# Reshaping a minibinder for a CENP-V/GFA protein

The target is a bacterial CENP-V/GFA domain-containing protein.

Target sequence: MIIGTCHCGAVRYAFDHKPKWTTSCNCSICRRLGALWIYAKIPLITVTGQTTGYTRDQKSLAFHHCVICGCTTHWENLAPDSAEPYMAVNLRLAAPDVVASVPVRRFDGAETWAFLD

Starting minibinder sequence: DFRRNRRNELKQAIAFDPDVAKPLLVRVIEQLGRIEGVSSAEQKAAVERLAEAVRSLESSPEIGAAIKAIFN

A model of the two together, with the target as the first chain:
Amino acid sequence: MIIGTCHCGAVRYAFDHKPKWTTSCNCSICRRLGALWIYAKIPLITVTGQTTGYTRDQKSLAFHHCVICGCTTHWENLAPDSAEPYMAVNLRLAAPDVVASVPVRRFDGAETWAFLD
Amino acid sequence: DFRRNRRNELKQAIAFDPDVAKPLLVRVIEQLGRIEGVSSAEQKAAVERLAEAVRSLESSPEIGAAIKAIFN
Repeated sequence: MIIGTCHCGAVRYAFDHKPKWTTSCNCSICRRLGALWIYAKIPLITVTGQTTGYTRDQKSLAFHHCVICGCTTHWENLAPDSAEPYMAVNLRLAAPDVVASVPVRRFDGAETWAFLD
Repeated sequence: DFRRNRRNELKQAIAFDPDVAKPLLVRVIEQLGRIEGVSSAEQKAAVERLAEAVRSLESSPEIGAAIKAIFN
């Protein structure tokens, strides 16, 4: 289980899955956030505390940040008919030794939609 | 929109795990055939050929390219 907290402590997540890697995506929003994504099915992830969701085009995805300190915490799929409900939390919110323990893989979300390794 | 929502889900599924993304892509192709009114034997054969071609993909770049080709 990986625990992450925002800088002010108001938002916390519990990620009850062992990630094989953390995804660094280069798409427009992700490169600006600098997030390191770890993914799991929604029932394995608990988020507590207040966040604001930034939605893009047609409101199909929301990127969340703490309402107080602005740390990027997670994203979620807003589609009402989703058959495979995944979400991701930002690994950067975990303790530094936890972050260092997970291999980073670069994902080309901007162009090819493929891992670059 | 069905296509847009599936496109977003498939992008995230491949970013999560290509081994999860491939069977999801096959299922989405079959769903699109039903929703878009594929009715002739020729159209049904084309949907099945596409699904079978996707099943043969073995690498993350191939799966990503297939998703983009179908939904972009």

Every structure and every change in binding described here is a computer prediction, and none has been measured at the bench.

## Helix 1 and its neighbor, position 20

What happens with A15W, which puts tryptophan where the binder's Ala15 rests against target Phe107 and hydrogen-bonds through its backbone to target Thr23? The result is a predicted loss, so the starting design remains the incumbent, the best so far and the base for the next swap. The variant cannot be placed reliably on the target. Where the backbone comes this close, there is probably little room for a double ring.

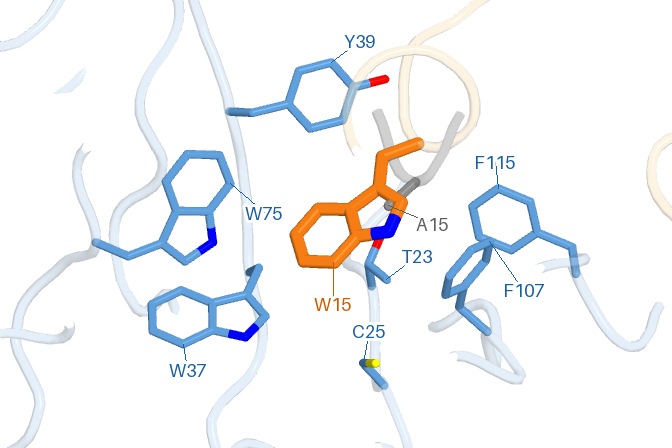
A15W is shown with the old side chain in gray, the new one in orange, and target residues, including Thr23, Tyr39 and Phe107, in blue. Dashes in these pictures mark polar contacts in a single prediction; some don't hold up in repeat predictions, and the text doesn't count them.

The binder's Lys11 hydrogen-bonds to the backbone of target Gly109 and lies along target Trp113, while its Val20, on helix 2, touches target Tyr86. How do K11I and V20Y fare together? The pair underperforms in silico, and no dependable binding arrangement emerges. Isoleucine cannot supply lysine's side-chain hydrogen bond, which may matter, but either swap could be responsible.

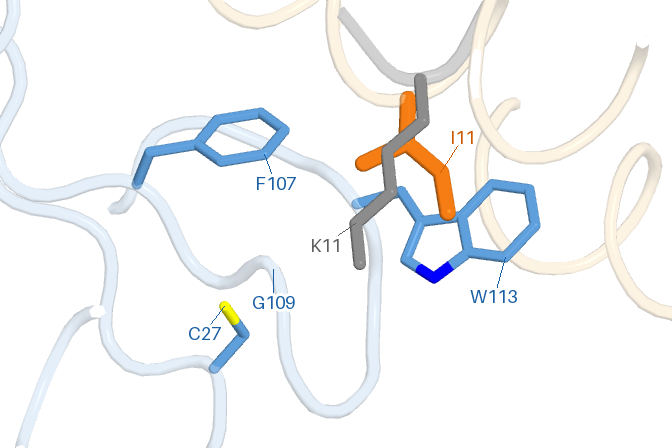
K11I is shown with target Phe107, Gly109 and Trp113.

What about Q12H with V20F, given that the binder's Gln12 touches target Trp75 and its Val20 touches target Tyr86? This step brings a predicted gain, and both swaps enter the incumbent. His12 meets both of those target rings, and Phe20 lies against target Glu84 and Tyr86. Binder Asn8 adds contacts with target Asp57 and Leu61, although binder Ser60 loses its hydrogen bond to the backbone of target Phe115. The new rings may cover this aromatic patch more fully, but neither can be credited alone.

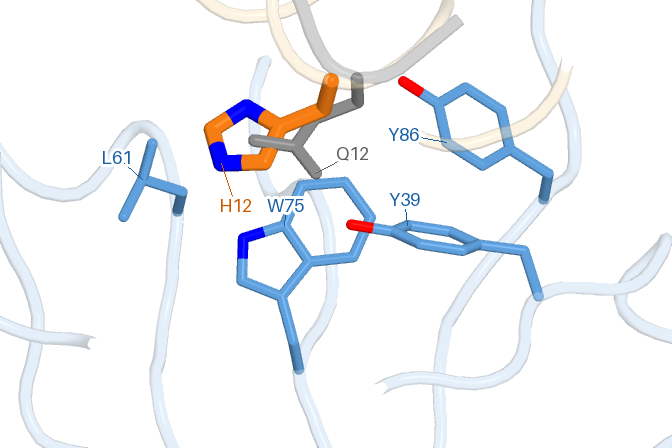
Q12H appears among target Tyr39, Leu61, Trp75 and Tyr86.

The binder's Glu9 hydrogen-bonds to target Ser82 and, through its backbone, to target Tyr86. What if E9K reverses its charge while F20N removes the ring beside target Glu84 and Tyr86? The predicted effect is strongly negative, and the complex becomes too uncertain to read. Both the reversed charge and the loss of nonpolar surface are plausible causes.

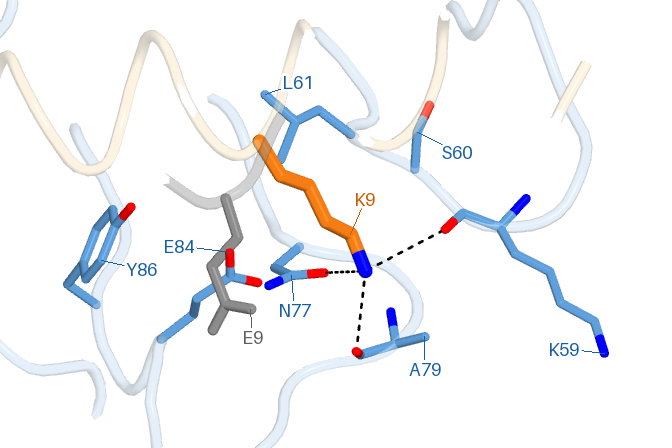
E9K is drawn with target Asn77, Glu84 and Tyr86.

Suppose Phe20 stays, and only the glutamate bonded to target Ser82 changes: what does E9R do? On its own it produces a large predicted loss, with no trustworthy placement of the binder. Arginine is longer and donates hydrogen bonds where glutamate accepts them, so it probably matches this target loop poorly.

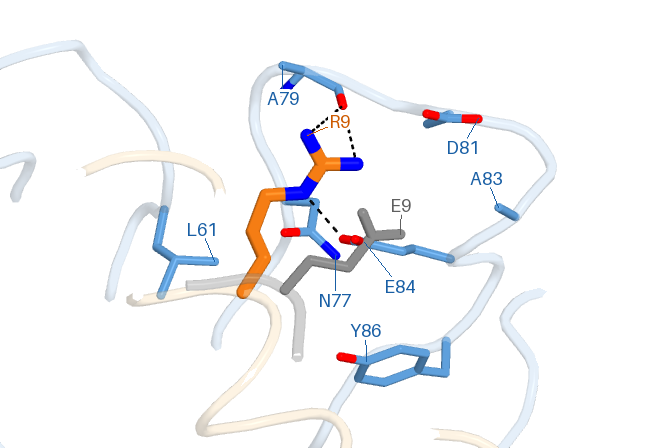
E9R is shown with target Asn77, Asp81, Glu84 and Tyr86.

The binder's Phe16 sits against target Tyr39 and Tyr86. How does F16V, still nonpolar but smaller, compare? It is computed to be highly unfavorable, and the binder's position is left in doubt. A short, branched side chain likely cannot fill the space that a ring occupies beside the two tyrosines, and valine is also less suited to a helix.

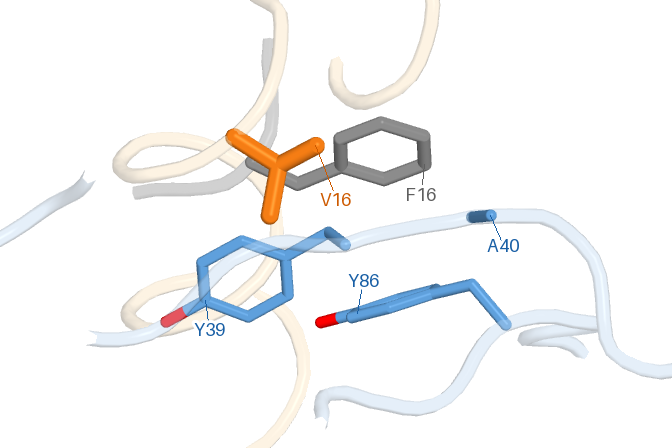
F16V appears beside target Tyr39, Ala40 and Tyr86.

The binder's Asn8 hydrogen-bonds to the target's Asp57 and Ser60 and touches its Leu61, while binder Glu9 holds target Ser82. What follows from N8K plus E9F? The pair underperforms badly in silico, yielding no convincing complex. Two sets of polar contacts are altered at once, so the damage may come from either or both.

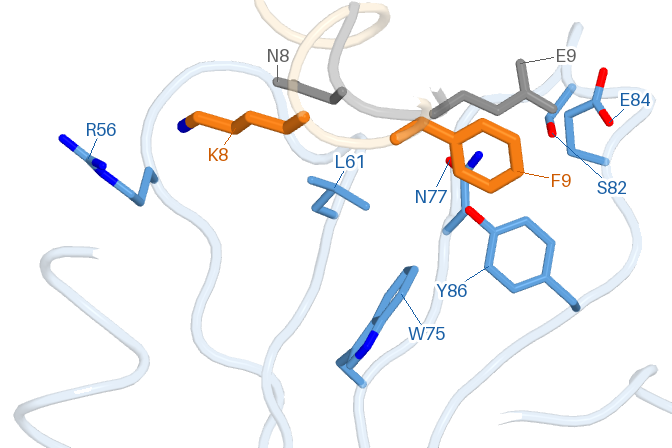
N8K and E9F are drawn with target Leu61, Trp75, Ser82 and Tyr86.

## Helix 4 and the target's C-terminal strand

On helix 4, the binder's Pro61 rests on target Ala114. What does P61R make of that contact? The answer is a large predicted gain, and Arg61 is carried forward. The arginine itself only grazes Ala114. Elsewhere, binder Ser60 regains its bond to the backbone of target Phe115 and binder Asp17 forms a salt bridge with target Lys20, while binder Asn8 lets go of target Asp57 and Leu61. Arginine's own contacts do not explain the gain; perhaps removing the rigid proline lets the helix settle differently.

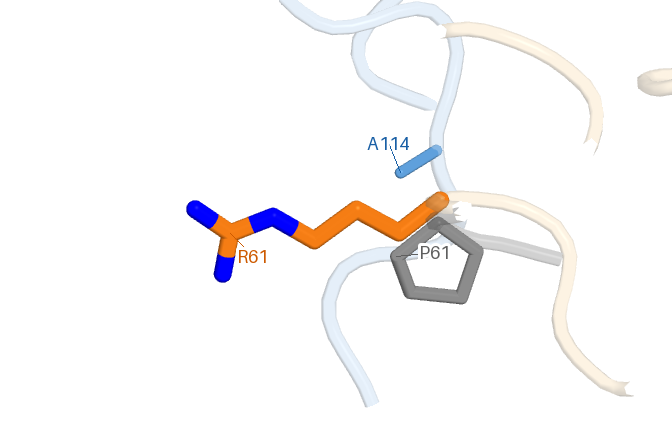
P61R is shown next to target Ala114.

## Along helices 1 and 2

The binder's Arg7 leans on target Trp113, and its Phe20 on target Glu84 and Tyr86. How does the design respond to R7M with F20L? A large predicted loss follows, and the modelled docking is unreliable. Both replacements offer nonpolar surface, but methionine lacks a positive charge to attract the tryptophan ring, and leucine lacks an aromatic face. Either difference might account for the result.

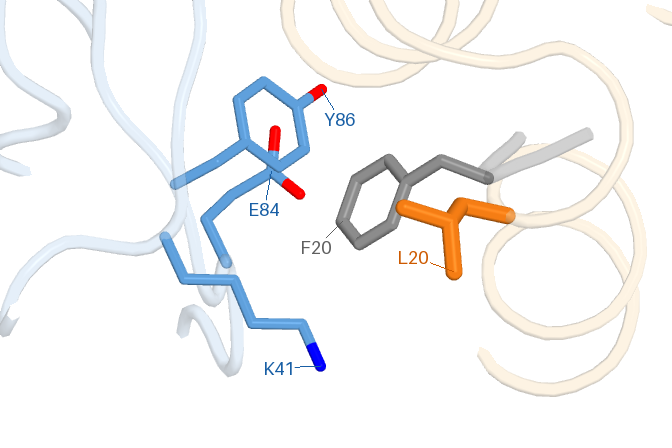
F20L appears with target Lys41, Glu84 and Tyr86.

What of R4L with F16I, where binder Arg4 touches target Gln58 and binder Phe16 now touches target Tyr39, Ala40 and Tyr86? This step is computed to be strongly unfavorable. Leu4 still reaches the glutamine and Ile16 both tyrosines, but the Ala40 contact disappears, as do the backbone hydrogen bonds from binder Glu9 and Ala13 to target Tyr86. The earlier F16V result casts suspicion on the missing ring, though R4L may contribute.

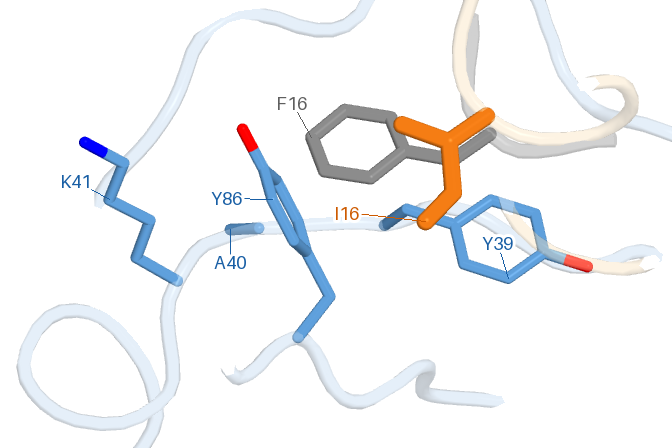
F16I is drawn with target Tyr39, Ala40 and Tyr86.

Binder Ala15, still bonded to target Thr23, now touches target Tyr39 as well as Phe107. What does a flexible side chain do here, in A15M? The predicted effect is sharply negative. Met15 keeps those neighbors and adds target Cys25, but the backbone bond to Thr23 is gone, and binder Asp17 parts from target Lys20 and Trp21. The extra bulk seems to prop the helix away from its polar partners, so touching more residues need not mean fitting better.

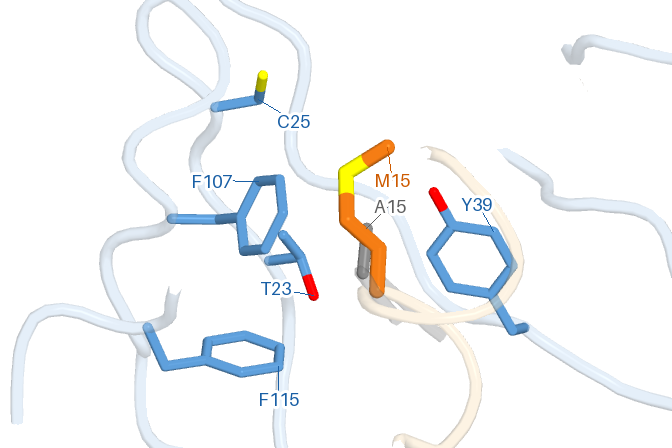
A15M is shown among target Thr23, Cys25, Tyr39 and Phe107.

Farther along helix 2, the binder's Gln31 only brushes target Asp81. What does a larger, aromatic side chain bring, through Q31Y? It brings a predicted loss. Tyr31 finds no lasting partner on the target, and with so little contact before or after, the cause is unclear.

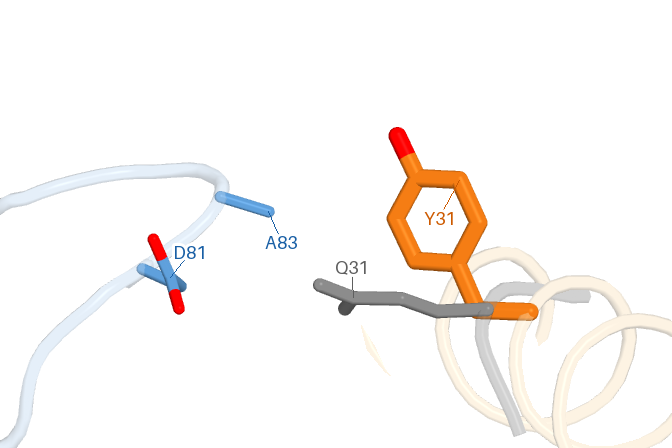
Q31Y appears with target Asp81 and Ala83.

In the incumbent, binder His12 lies against target Leu61 and Trp75. How does the purely nonpolar H12I do beside them? It underperforms by a wide margin in silico. Ile12 keeps both neighbors, yet binder Ala15 loses target Tyr39, binder Phe16 loses target Ala40, and binder Asp17 loses its salt bridge to target Lys20. Replacing a flat ring with a branched side chain may shift the end of the helix.

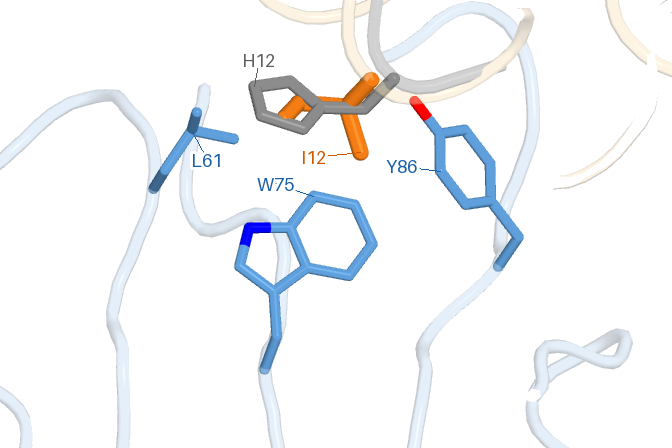
H12I is drawn with target Leu61, Trp75 and Tyr86.

The binder's Ile14 touches target Phe107. What happens when I14A trims it to a methyl group? The swap is computed to be favorable and joins the incumbent. Ala14 still reaches Phe107, binder Phe16 gains a backbone hydrogen bond to target Trp21, and binder Ser60 settles against target Phe115, although binder Ala15 leaves target Tyr39. A smaller residue that readily forms helices probably allows a closer seat.

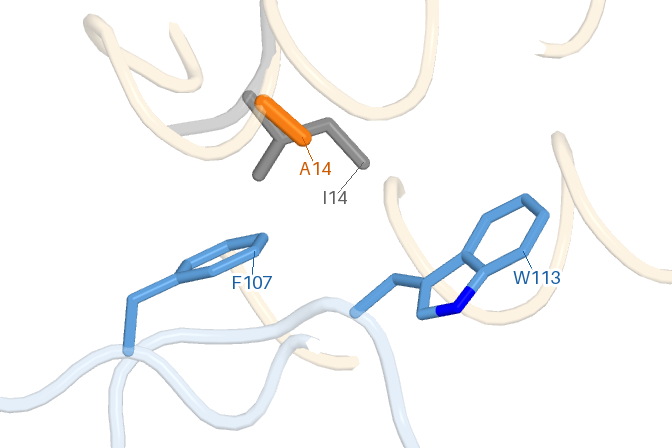
I14A is shown beside target Phe107 and Trp113.

Binder Ala15 contacts target Thr23 and Phe107, and binder Phe16 contacts target Trp21, Tyr39, Ala40 and Tyr86. What if one grows as the other shrinks, with A15M and F16V? The outcome is a large predicted loss. Met15 touches target Cys25, Tyr39 and Phe107, and Val16 keeps both tyrosines, but the backbone bonds to Thr23 and Trp21 vanish. Each swap is unfavorable alone in earlier steps, and bulk at one position apparently cannot stand in for bulk at the other.

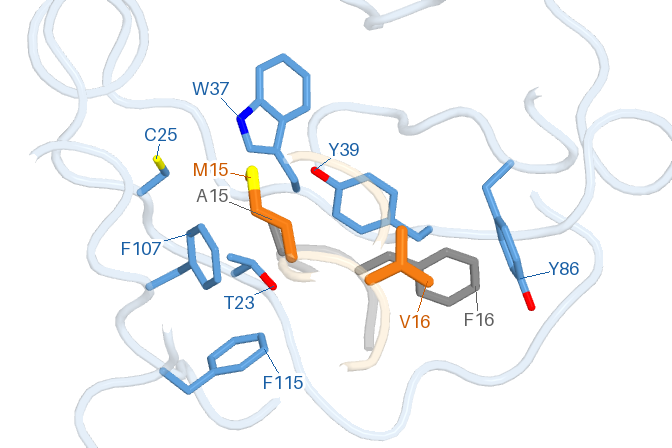
A15M and F16V appear with target Thr23, Tyr39, Tyr86 and Phe107.

## The polar start of helix 1

The binder's Arg4 now hydrogen-bonds to target Gln58. What is the effect of shortening it with R4S? The prediction is essentially unchanged, and the incumbent keeps arginine. Ser4 scarcely reaches the glutamine, which suggests that this peripheral bond contributes little.

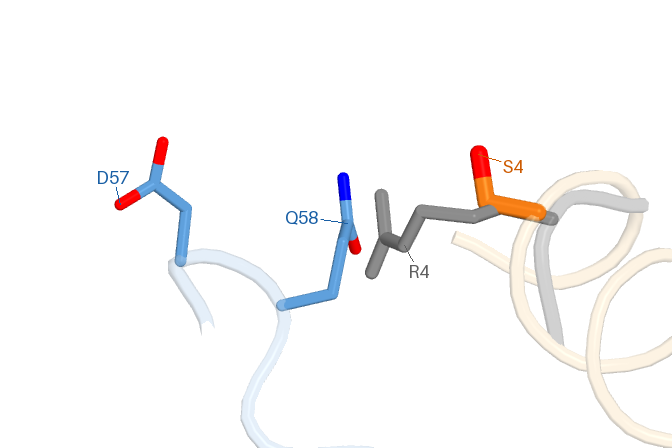
R4S is drawn with target Asp57 and Gln58.

Binder Glu9 still bonds to target Ser82 and Tyr86. What about E9Q, which keeps the shape and removes the charge? The predicted effect is negative. Gln9 retains the backbone bond to Tyr86 but loses Ser82. Binder Arg6 also gives up its bond to the backbone of target Pro80, and binder Asp17 its salt bridge, while binder Asn8 gains a bond to target Gln58. Taken with E9R, this suggests that the carboxylate itself matters, perhaps as the better hydrogen-bond acceptor.

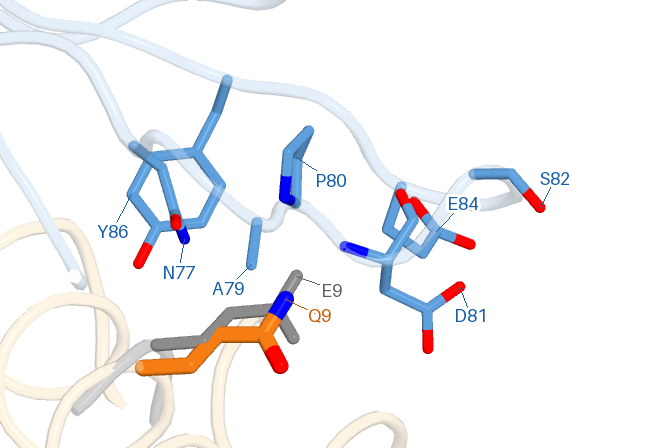
E9Q is shown with target Pro80, Ser82 and Tyr86.

## Around the turn into helix 2

Binder Ala15 sits by target Thr23 and Phe107, and binder Phe16 by target Trp21, Tyr39, Ala40 and Tyr86. How do two adjacent rings fare, with A15F and F16H? They are computed to be very unfavorable, and the binder finds no well-defined seat. Crowding at position 15 would agree with the other enlargements there, though the smaller, more polar ring at 16 may share the blame.

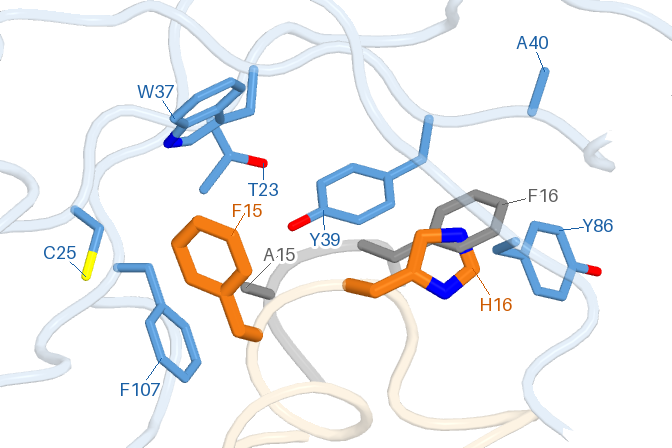
A15F and F16H appear among target Thr23, Tyr39, Tyr86 and Phe107.

The binder's Pro18 begins helix 2 and touches target Phe115. What does P18I change? In silico the step is about neutral, and proline stays. Ile18 makes no persistent contact with the target, so this touch appears dispensable.

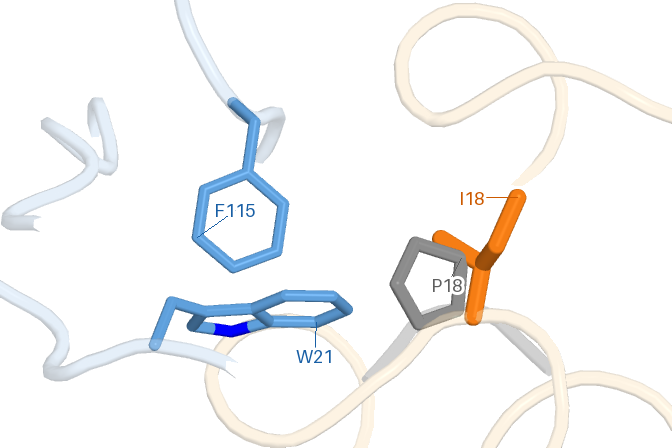
P18I is drawn with target Trp21 and Phe115.

## What this target asks of a binder

The best design carries Q12H, I14A, V20F and P61R. It shows a large predicted gain over the start, and its interface is modelled with confidence.

Final sequence: DFRRNRRNELKHAAAFDPDFAKPLLVRVIEQLGRIEGVSSAEQKAAVERLAEAVRSLESSREIGAAIKAIFN

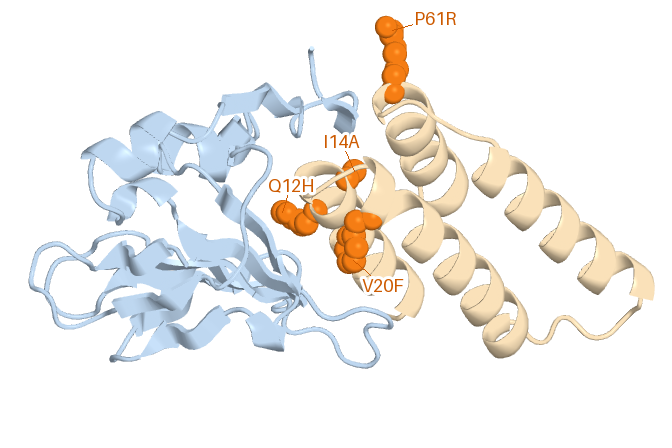
The whole final complex shows the target in pale blue and the binder in pale orange, with side chains that differ from the start as orange spheres.

The predictions favor a binder whose first helix lies close against the target's aromatic residues. That means alanine at binder positions 14 and 15, beside target Phe107, where small side chains seem to let the backbone bond to target Trp21 and Thr23. Rings are favored nearby: binder Phe16 against target Tyr39 and Tyr86, and binder His12 against target Trp75 and Tyr86. Binder Phe20 completes that group, although position 20 is never changed alone. At binder position 9, facing target Ser82, glutamate outperforms every alternative tried in silico.

On helix 4, the predictions strongly favor arginine over proline at position 61, apparently for indirect reasons. In the modelled complex, the binder's Arg7, Lys11, Ile67 and Lys68 gather around target Trp113, and its Asp17 and Arg27 form salt bridges with target Lys20 and Glu84, respectively, but no step isolates these contributions. Binder positions 4 and 18 look more tolerant.

The binder changes to avoid, by these predictions, are added bulk at 15, branched aliphatic side chains at 12 or 16, removal or reversal of the negative charge at 9, and tyrosine at 31.